# Minibinder replacements against a DUF4240 domain-containing protein

The target is a bacterial DUF4240 domain-containing protein.

Target sequence: MNEHDFWGIIDLLDWEAKTDDAIVRPAVEKLAQLDARSIYSFADLLSEKLYRLDQKEYALHIGEDAWQPDAYFSVDNFLYARACVIANGKDYYEKVLDKPEAMPKDLTFESLLYVPSEAFELKTGKPYDYIPAYPIETYSNKQGWRD

Starting binder: MYEDWSLKELRARIDEFLDAIEAGEPFSPEEAAEVLRVAARKMRAQGVPNARSVSSPYRGLLAYLKEHRPELVADLQ

Predicted complex (target, then binder):
């Protein structure tokens, strides 16, 4: 799966749906129609983009819970804010990369993180145990958190 | 009234309305609609293409008001 195919899957998200599960369902169903290697490749590309955004310069701009020295910072909330950036498509993702101030303020989209596992389980009926190419947890991208 | 509130504060206010609905306690549907309207405007103003659909409390309260007081939220999506 190349970058074009990745964003083609993201573009399937149905933002008119009433629940987060229903929003991601078209992407889940499309991936489940592909081979398992395509699901893994989607997970790898997603993990790479989350890792790219795992930097202090983006964490400074996520609203009231923005990173501050010597203050509590929710690592999961930042992960979900990064997922929100990617879920909103290629143009918005590229805008945020260029302008960290464009990070979503007090907005998150956790459900994107589960698209690969939901697609794999829908396709195979088996638990998803794939480890993607990049670690996605906040602070994994150590260079992005150095002073 | 709510124009100076952050989205985090507005979300917490929406949760209070949802809690009152669940408990069967009195609340102002007019005030609830105002909170949703301010939240929708602030989400749109950020330039995030799909900001309003990422707020589950917002959609929950909007669905309730569309069912019970549709005239108050006719302009909301």
């Amino acid at each position: 799966m190349n970058e074009h195919d990745f964003w083609g899957i993201i573009d399937l998200l149905d933002w008119e749906a009433k629940t987060d599960d229903a929003i991601v369902r078209p992407a889940v169903e499309k991936l489940a129609q592909l081979d398992a290697r395509s699901i893994y490749s989607f997970a790898d590309l997603l993990s790479e983009k989350l890792y790219r955004l795992d930097q202090k310069e983006y964490a400074l701009h996520i609203g009231e819970d923005a990173w501050q020295p010597d203050a509590y910072f929710s690592v999961d909330n930042f992960l979900y804010a990064r997922a929100c950036v990617i879920a909103n498509g290629k143009d918005y993702y590229e805008k945020v990369l260029d302008k960290p101030e464009a990070m979503p303020k007090d907005l998150t989209f956790e459900s994107l993180l589960y698209v690969p596992s939901e697609a794999f389980e829908l396709k195979t009926g088996k638990p998803y145990d794939y480890i993607p190419a990049y670690p996605i947890e906040t602070y994994s991208n150590k260079q992005g958190w150095r002073d | 009234m709510y124009e100076d509130w952050s989205l985090k504060e507005l979300r917490a206010r929406i949760d209070e309305f949802l809690d009152a609905i669940e408990a069967g306690e009195p609340f102002s549907p007019e005030e609830a609609a105002e909170v949703l309207r301010v939240a929708a405007r602030k989400m749109r103003a950020q330039g995030v293409p799909n900001a309003r659909s990422v707020s589950s409390p917002y959609r929950g309260l909007l669905a309730y008001l569309k069912e019970h007081r549709p005239e108050l939220v006719a302009d909301l999506q």

All complexes here are computed models, and the binding outcomes drawn from them are predictions, not measurements.

## Trial 1: Pro49Ala and Arg59Trp

The binder with Pro49Ala and Arg59Trp is predicted to be a far weaker hit than the starting design. Originally, loop residue Pro49 rests against target Asn88 and Tyr92, while Arg59 in helix 3 pairs with target Asp20 and hydrogen-bonds to the nearby backbone. The variant has no reliable bound structure, so either lost packing or lost charge could be responsible.

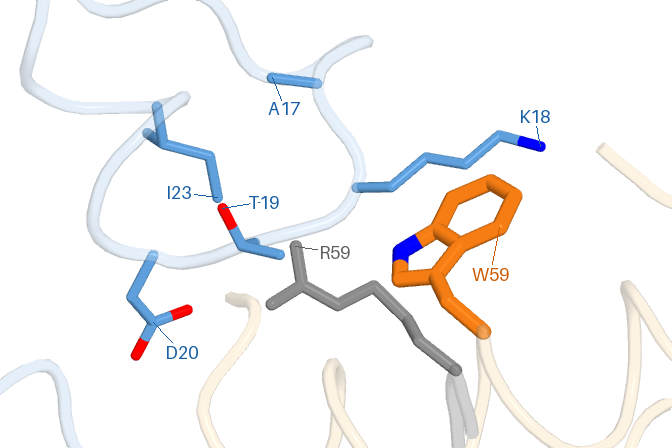
Arg59Trp near target Ala17, Lys18 and Asp20, with the old side chain gray, the new one orange and target residues blue. Dashes in these pictures mark polar contacts in a single prediction; the description keeps to bonds found in a majority of the models.

## Trial 2: Val48Ala

The Val48Ala variant shows reduced predicted binding. Valine in this binder loop touches target Tyr92 and Pro104, whereas alanine reaches only Tyr92, and contacts drop away elsewhere too. The patch appears to need more nonpolar bulk than a methyl group supplies.

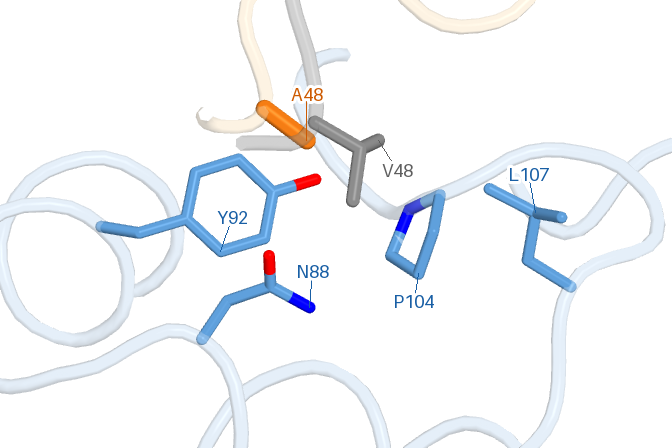
Val48Ala among target Asn88, Tyr92, Pro104 and Leu107.

## Trial 3: Glu9Asp

The Glu9Asp mutant is expected to bind about as well as the running best, and is not kept. Shortening this helix 1 side chain still leaves a negative charge near target Glu64, so any repulsion probably persists.

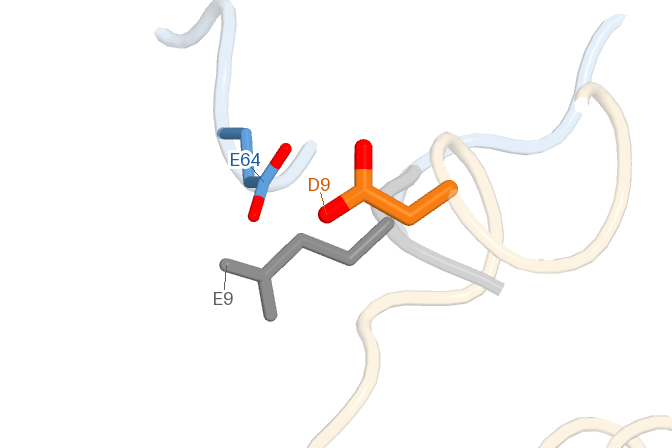
Glu9Asp beside target Glu64.

## Trial 4: Lys8Glu and Asn50Lys

Prediction places Lys8Glu with Asn50Lys far below the running best. Binder Lys8 in helix 1 normally forms a salt bridge with target Asp65, and loop residue Asn50 lies against target Trp15 and hydrogen-bonds to target Asn88. No dependable complex emerges. Putting an acid beside target Glu64 and Asp65 is plausibly costly, but the replacements' effects cannot be separated.

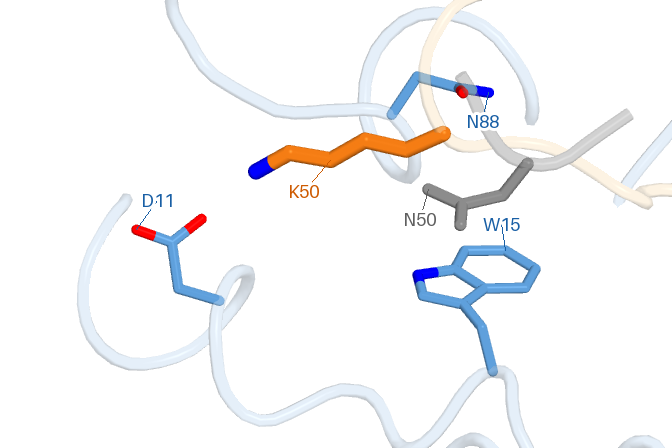
Asn50Lys with target Asp11, Trp15 and Asn88.

## Trial 5: Asn50His

Introduce Asn50His and predicted binding improves. The binder keeps its backbone hydrogen bond to target Asn88, while the side-chain hydrogen bond moves from Asn88 to target Trp15. Histidine also packs against both, suggesting that a flat, polar ring suits this site. This becomes the running best.

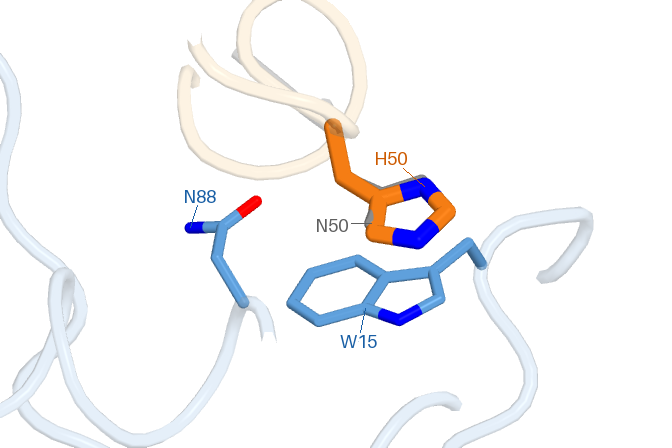
Asn50His with target Trp15 and Asn88.

## Trial 6: Glu9Gln and Gly47Glu

The binder with Glu9Gln and Gly47Glu is a stronger predicted hit than the running best. Gln9 removes the negative charge near target Glu64. In the loop, Gly47 only grazes the target, whereas Glu47 forms salt bridges with target Lys95 and Lys99 and touches Ala102 there. Either improvement in charge matching could explain the gain, and both replacements are carried forward.

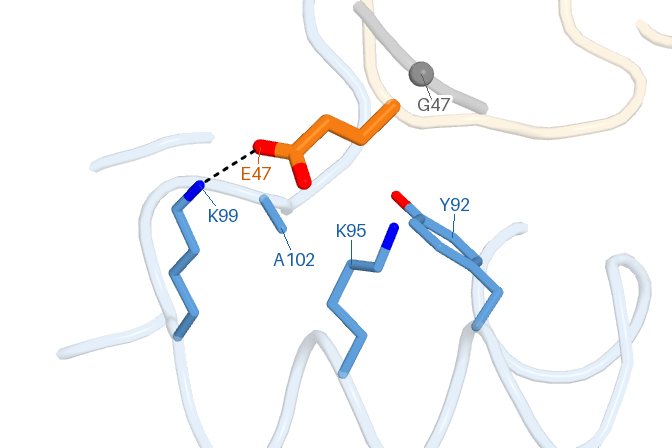
Gly47Glu near target Tyr92, Lys95, Lys99 and Ala102.

## Trial 7: Glu47Phe and Ala51Asn

The variant with Glu47Phe and Ala51Asn shows greatly reduced predicted binding. Phe47 leans on target Lys95 but cannot form glutamate's salt bridges, while loop position 51 only brushes target Leu107 with either residue. The lost charge pairing is the likelier cause, though it is not tested alone.

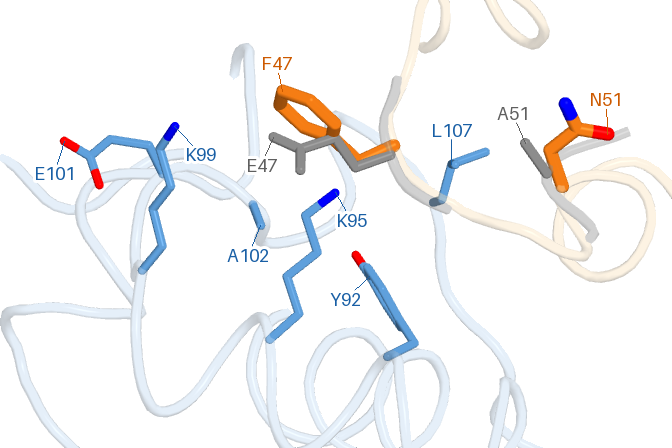
Glu47Phe and Ala51Asn with target Lys95, Lys99, Ala102 and Leu107.

## Trial 8: Leu7Lys and Glu47Lys

The mutant carrying Leu7Lys and Glu47Lys is expected to bind far less avidly than the running best. It cannot be placed reliably on the target. Lys47 would face target Lys95 and Lys99, probably turning attraction into repulsion. Replacing Leu7, which lies in helix 1 against target Asp106, may add to the cost.

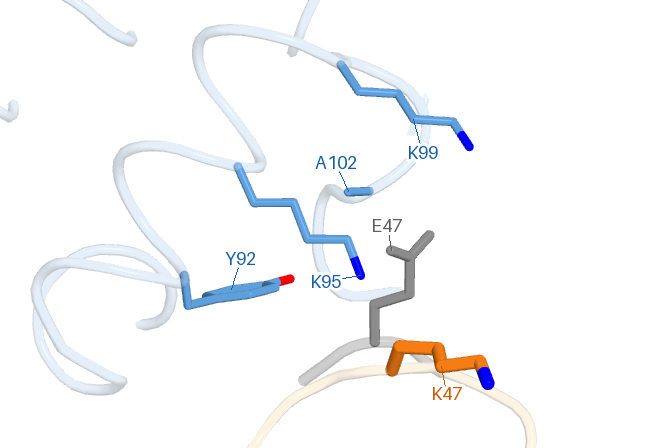
Glu47Lys near target Tyr92, Lys95, Lys99 and Ala102.

## Trial 9: Val48Arg

Modeling places Val48Arg far below the running best. Valine fits against target Tyr92 and Pro104, and a long, charged arginine is probably a poor match for those rings. Without a trustworthy structure of the variant, that remains an inference.

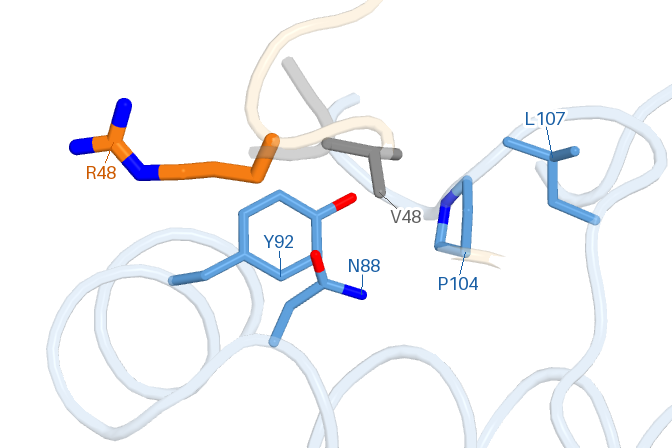
Val48Arg among target Asn88, Tyr92, Pro104 and Leu107.

## Trial 10: Gln9Thr and Ser55Lys

Introduce Gln9Thr with Ser55Lys and predicted binding declines. Both before and after, position 9 only skims target Glu64 and loop position 55 has no stable partner, so local contacts do not explain the result. The effect may be indirect, since binder Arg59 loses its salt bridge to target Asp20.

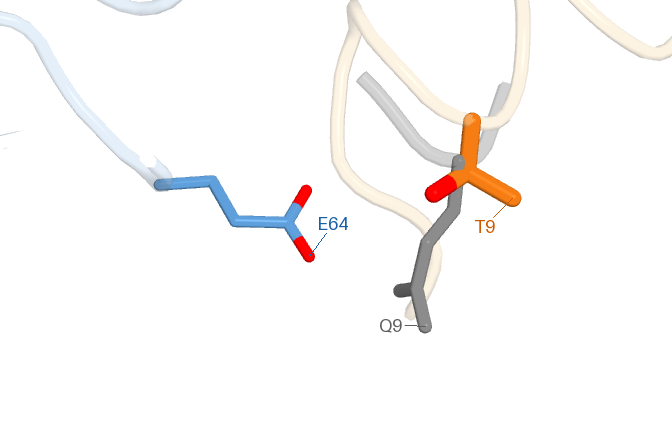
Gln9Thr beside target Glu64.

## Trial 11: Ser6His and His50Lys

The binder with Ser6His and His50Lys is a far weaker predicted hit than the running best. Just before helix 1, position 6 trades its hydrogen bond to target Glu64 for simple packing. Lys50 keeps the backbone bond to target Asn88, but loses histidine's packing there and its hydrogen bond to target Trp15. Either replacement may contribute.

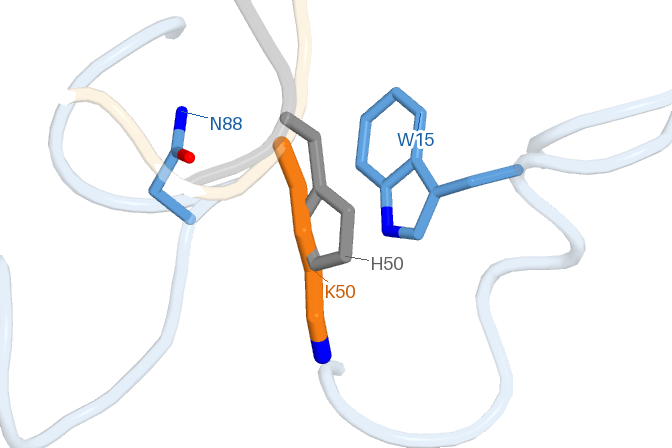
His50Lys with target Trp15 and Asn88.

## Trial 12: Val54Trp

The Val54Trp variant shows reduced binding in the model. This loop valine nestles among target Trp15, Cys84, Leu107 and Phe109, whereas tryptophan contacts only Leu107. The indole ring seems too large for this hydrophobic hollow.

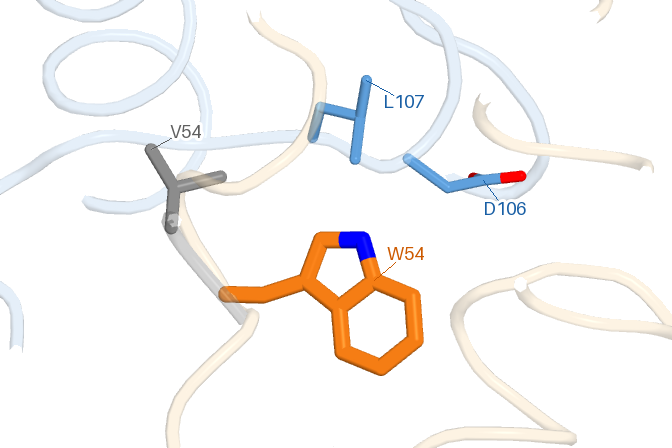
Val54Trp near target Asp106 and Leu107, with the old binder overlaid on the new pose.

## Trial 13: Val48Trp and Pro49Val

The mutant with Val48Trp and Pro49Val is predicted to bind far less avidly than the running best. Both original residues lie against target Tyr92, and no convincing complex forms without them. Tryptophan may crowd the site, and losing proline may loosen the loop.

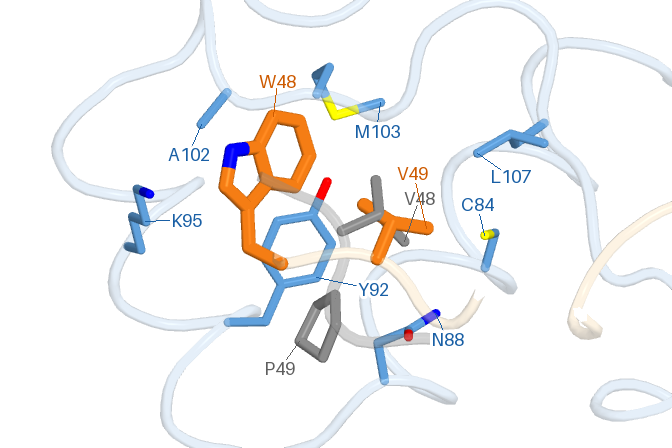
Val48Trp and Pro49Val near target Cys84, Asn88, Tyr92 and Leu107.

## Trial 14: Leu7Lys and Gln46Thr

Prediction puts Leu7Lys with Gln46Thr far below the running best. Leu7 ordinarily touches target Asp106, and loop residue Gln46 hydrogen-bonds to the backbone of target Lys105. Threonine may be too short for that bond, and lysine may pack less well than leucine, but the variant's placement is too uncertain to tell.

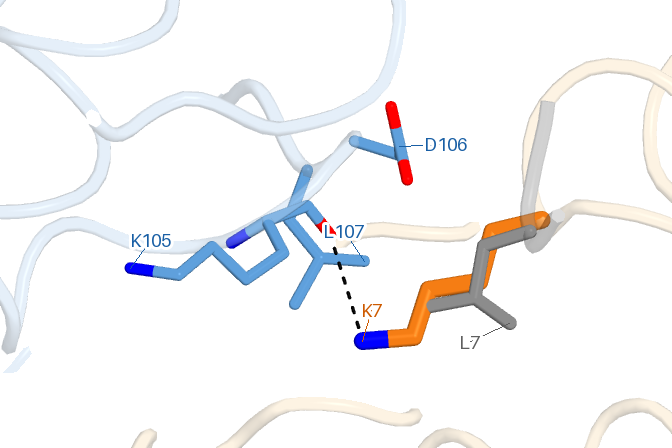
Leu7Lys beside target Lys105, Asp106 and Leu107.

## Trial 15: His50Ile

Introduce His50Ile and the result is a decline in predicted binding. Isoleucine holds none of histidine's contacts with target Trp15 and Asn88 steadily. Hydrophobicity alone seems insufficient here, even beside a tryptophan.

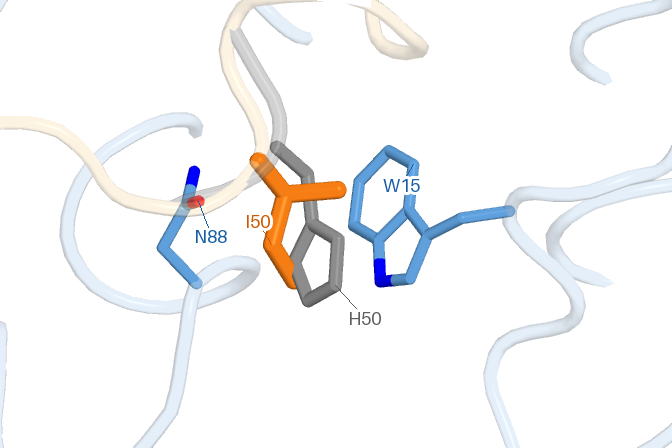
His50Ile with target Trp15 and Asn88.

## Trial 16: His50Gln

The binder with His50Gln is predicted to be a far weaker hit than the running best. Glutamine keeps the packing and the backbone bond to target Asn88, but lacks the hydrogen bond to target Trp15. Binder Glu47 also loses its salt bridge to target Lys99. These losses may matter, but do not clearly explain why glutamine fares worse than isoleucine.

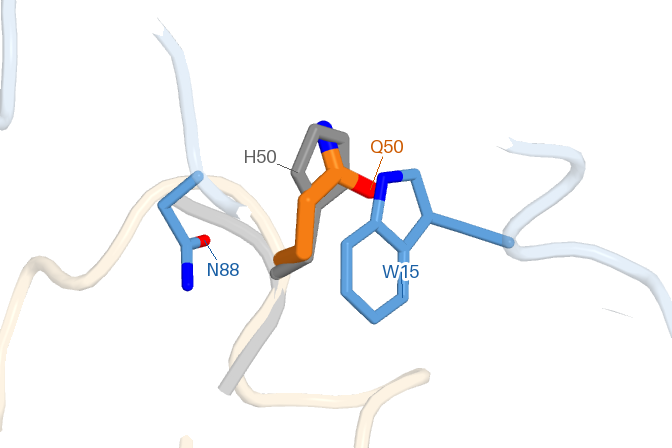
His50Gln with target Trp15 and Asn88.

## Trial 17: Lys8Glu and Gln46Leu

The variant with Lys8Glu and Gln46Leu shows sharply reduced predicted binding, with no well-defined complex. Glu8 would put a negative charge where lysine pairs with target Asp65, and the Leu46 side chain cannot hydrogen-bond to the backbone of target Lys105. Either could account for the drop.

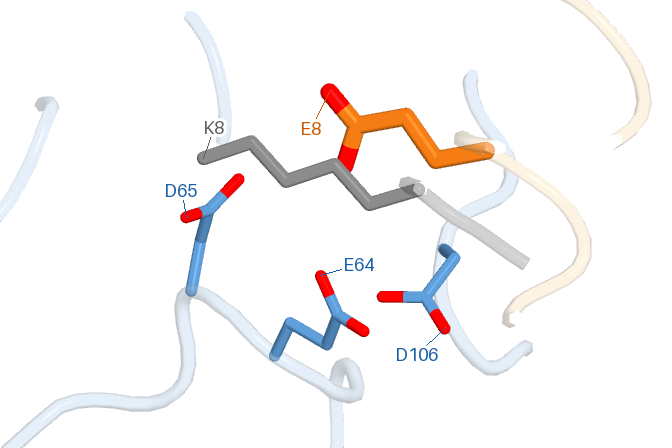
Lys8Glu near target Glu64, Asp65 and Asp106.

## Trial 18: Val48Ile and Ala51Asn

The mutant with Val48Ile and Ala51Asn is expected to bind less avidly than the running best. Ile48 keeps valine's partners and adds target Asn88, while Asn51 loses alanine's faint contact with target Leu107. Elsewhere, binder Glu47 parts from target Lys99 and Ala102, and binder Val54 from target Phe109, so one or both replacements may shift the loop.

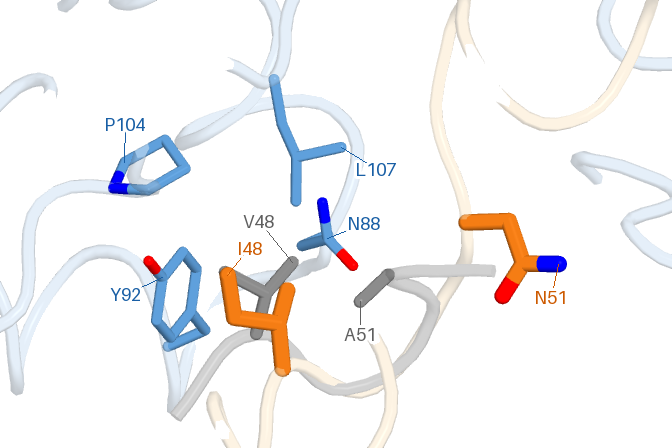
Val48Ile and Ala51Asn with target Asn88, Tyr92, Pro104 and Leu107.

## Trial 19: Arg11His and Ser53Ala

Modeling places Arg11His with Ser53Ala far above the running best. In helix 1, Arg11 has no stable contact by this stage, and His11 only grazes target Asp106 and Leu107. Loop residue Ala53 stays against target Trp15 but gives up serine's hydrogen bond to its backbone.

These local changes do not explain so large a gain. Helix 1 may sit better, since binder Leu7 now reaches target Leu107 and binder Lys8 gains a backbone hydrogen bond to target Asp106. Both replacements are kept, and neither can be credited alone.

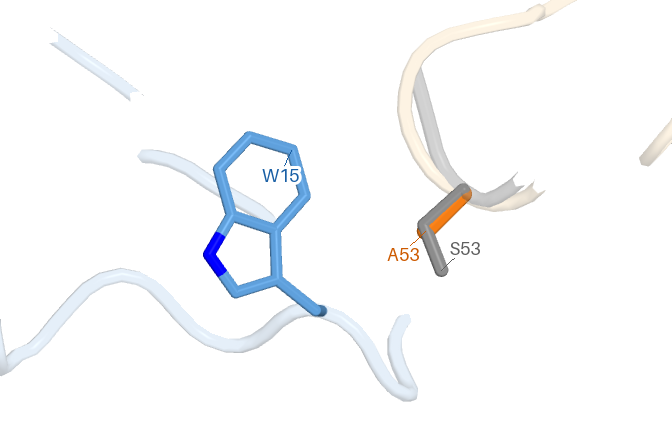
Ser53Ala beside target Trp15.

## The overall best design

The best design carries Glu9Gln, Arg11His, Gly47Glu, Asn50His and Ser53Ala. It is predicted to bind far better than the starting design, through a confidently modeled interface.

Final binder: MYEDWSLKQLHARIDEFLDAIEAGEPFSPEEAAEVLRVAARKMRAQEVPHARAVSSPYRGLLAYLKEHRPELVADLQ

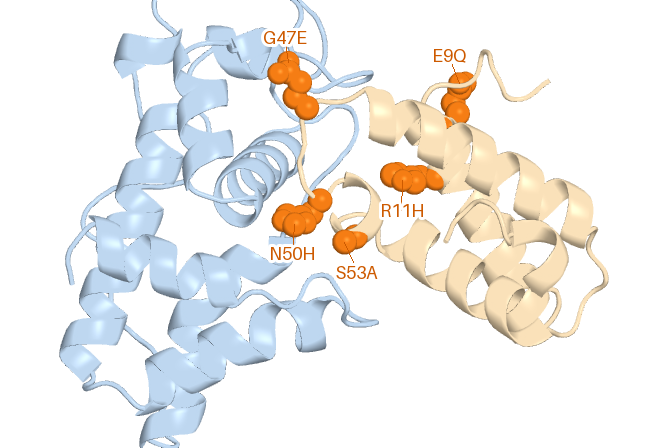
The final complex, with the target pale blue, the binder pale orange and side chains that differ from the start as orange spheres.

## What this target wants from a binder

The predictions favor a binder loop with compact nonpolar side chains: Val48 and Pro49 against target Tyr92, and Val54 among target Trp15, Cys84, Leu107 and Phe109. Histidine is the best residue tried at position 50. Its hydrogen bond to target Trp15 is absent from the final model, so the ring's fit may matter too.

Around this core, they favor complementary charges: Glu47 for target Lys95 and Lys99, Lys8 for target Asp65, Arg59 for target Asp20, and neutral Gln9 beside target Glu64. The best model also retains hydrogen bonds from binder Ser6 and Gln46 and packing from Leu7, and combines His11 with Ala53. The evidence for these choices comes from paired replacements.

The predictions argue against alanine or arginine at binder position 48, tryptophan at 54, and isoleucine or glutamine at 50. Charge reversals at 8 and 47 and lysine at 7 also look unfavorable, though each is tested only alongside another replacement.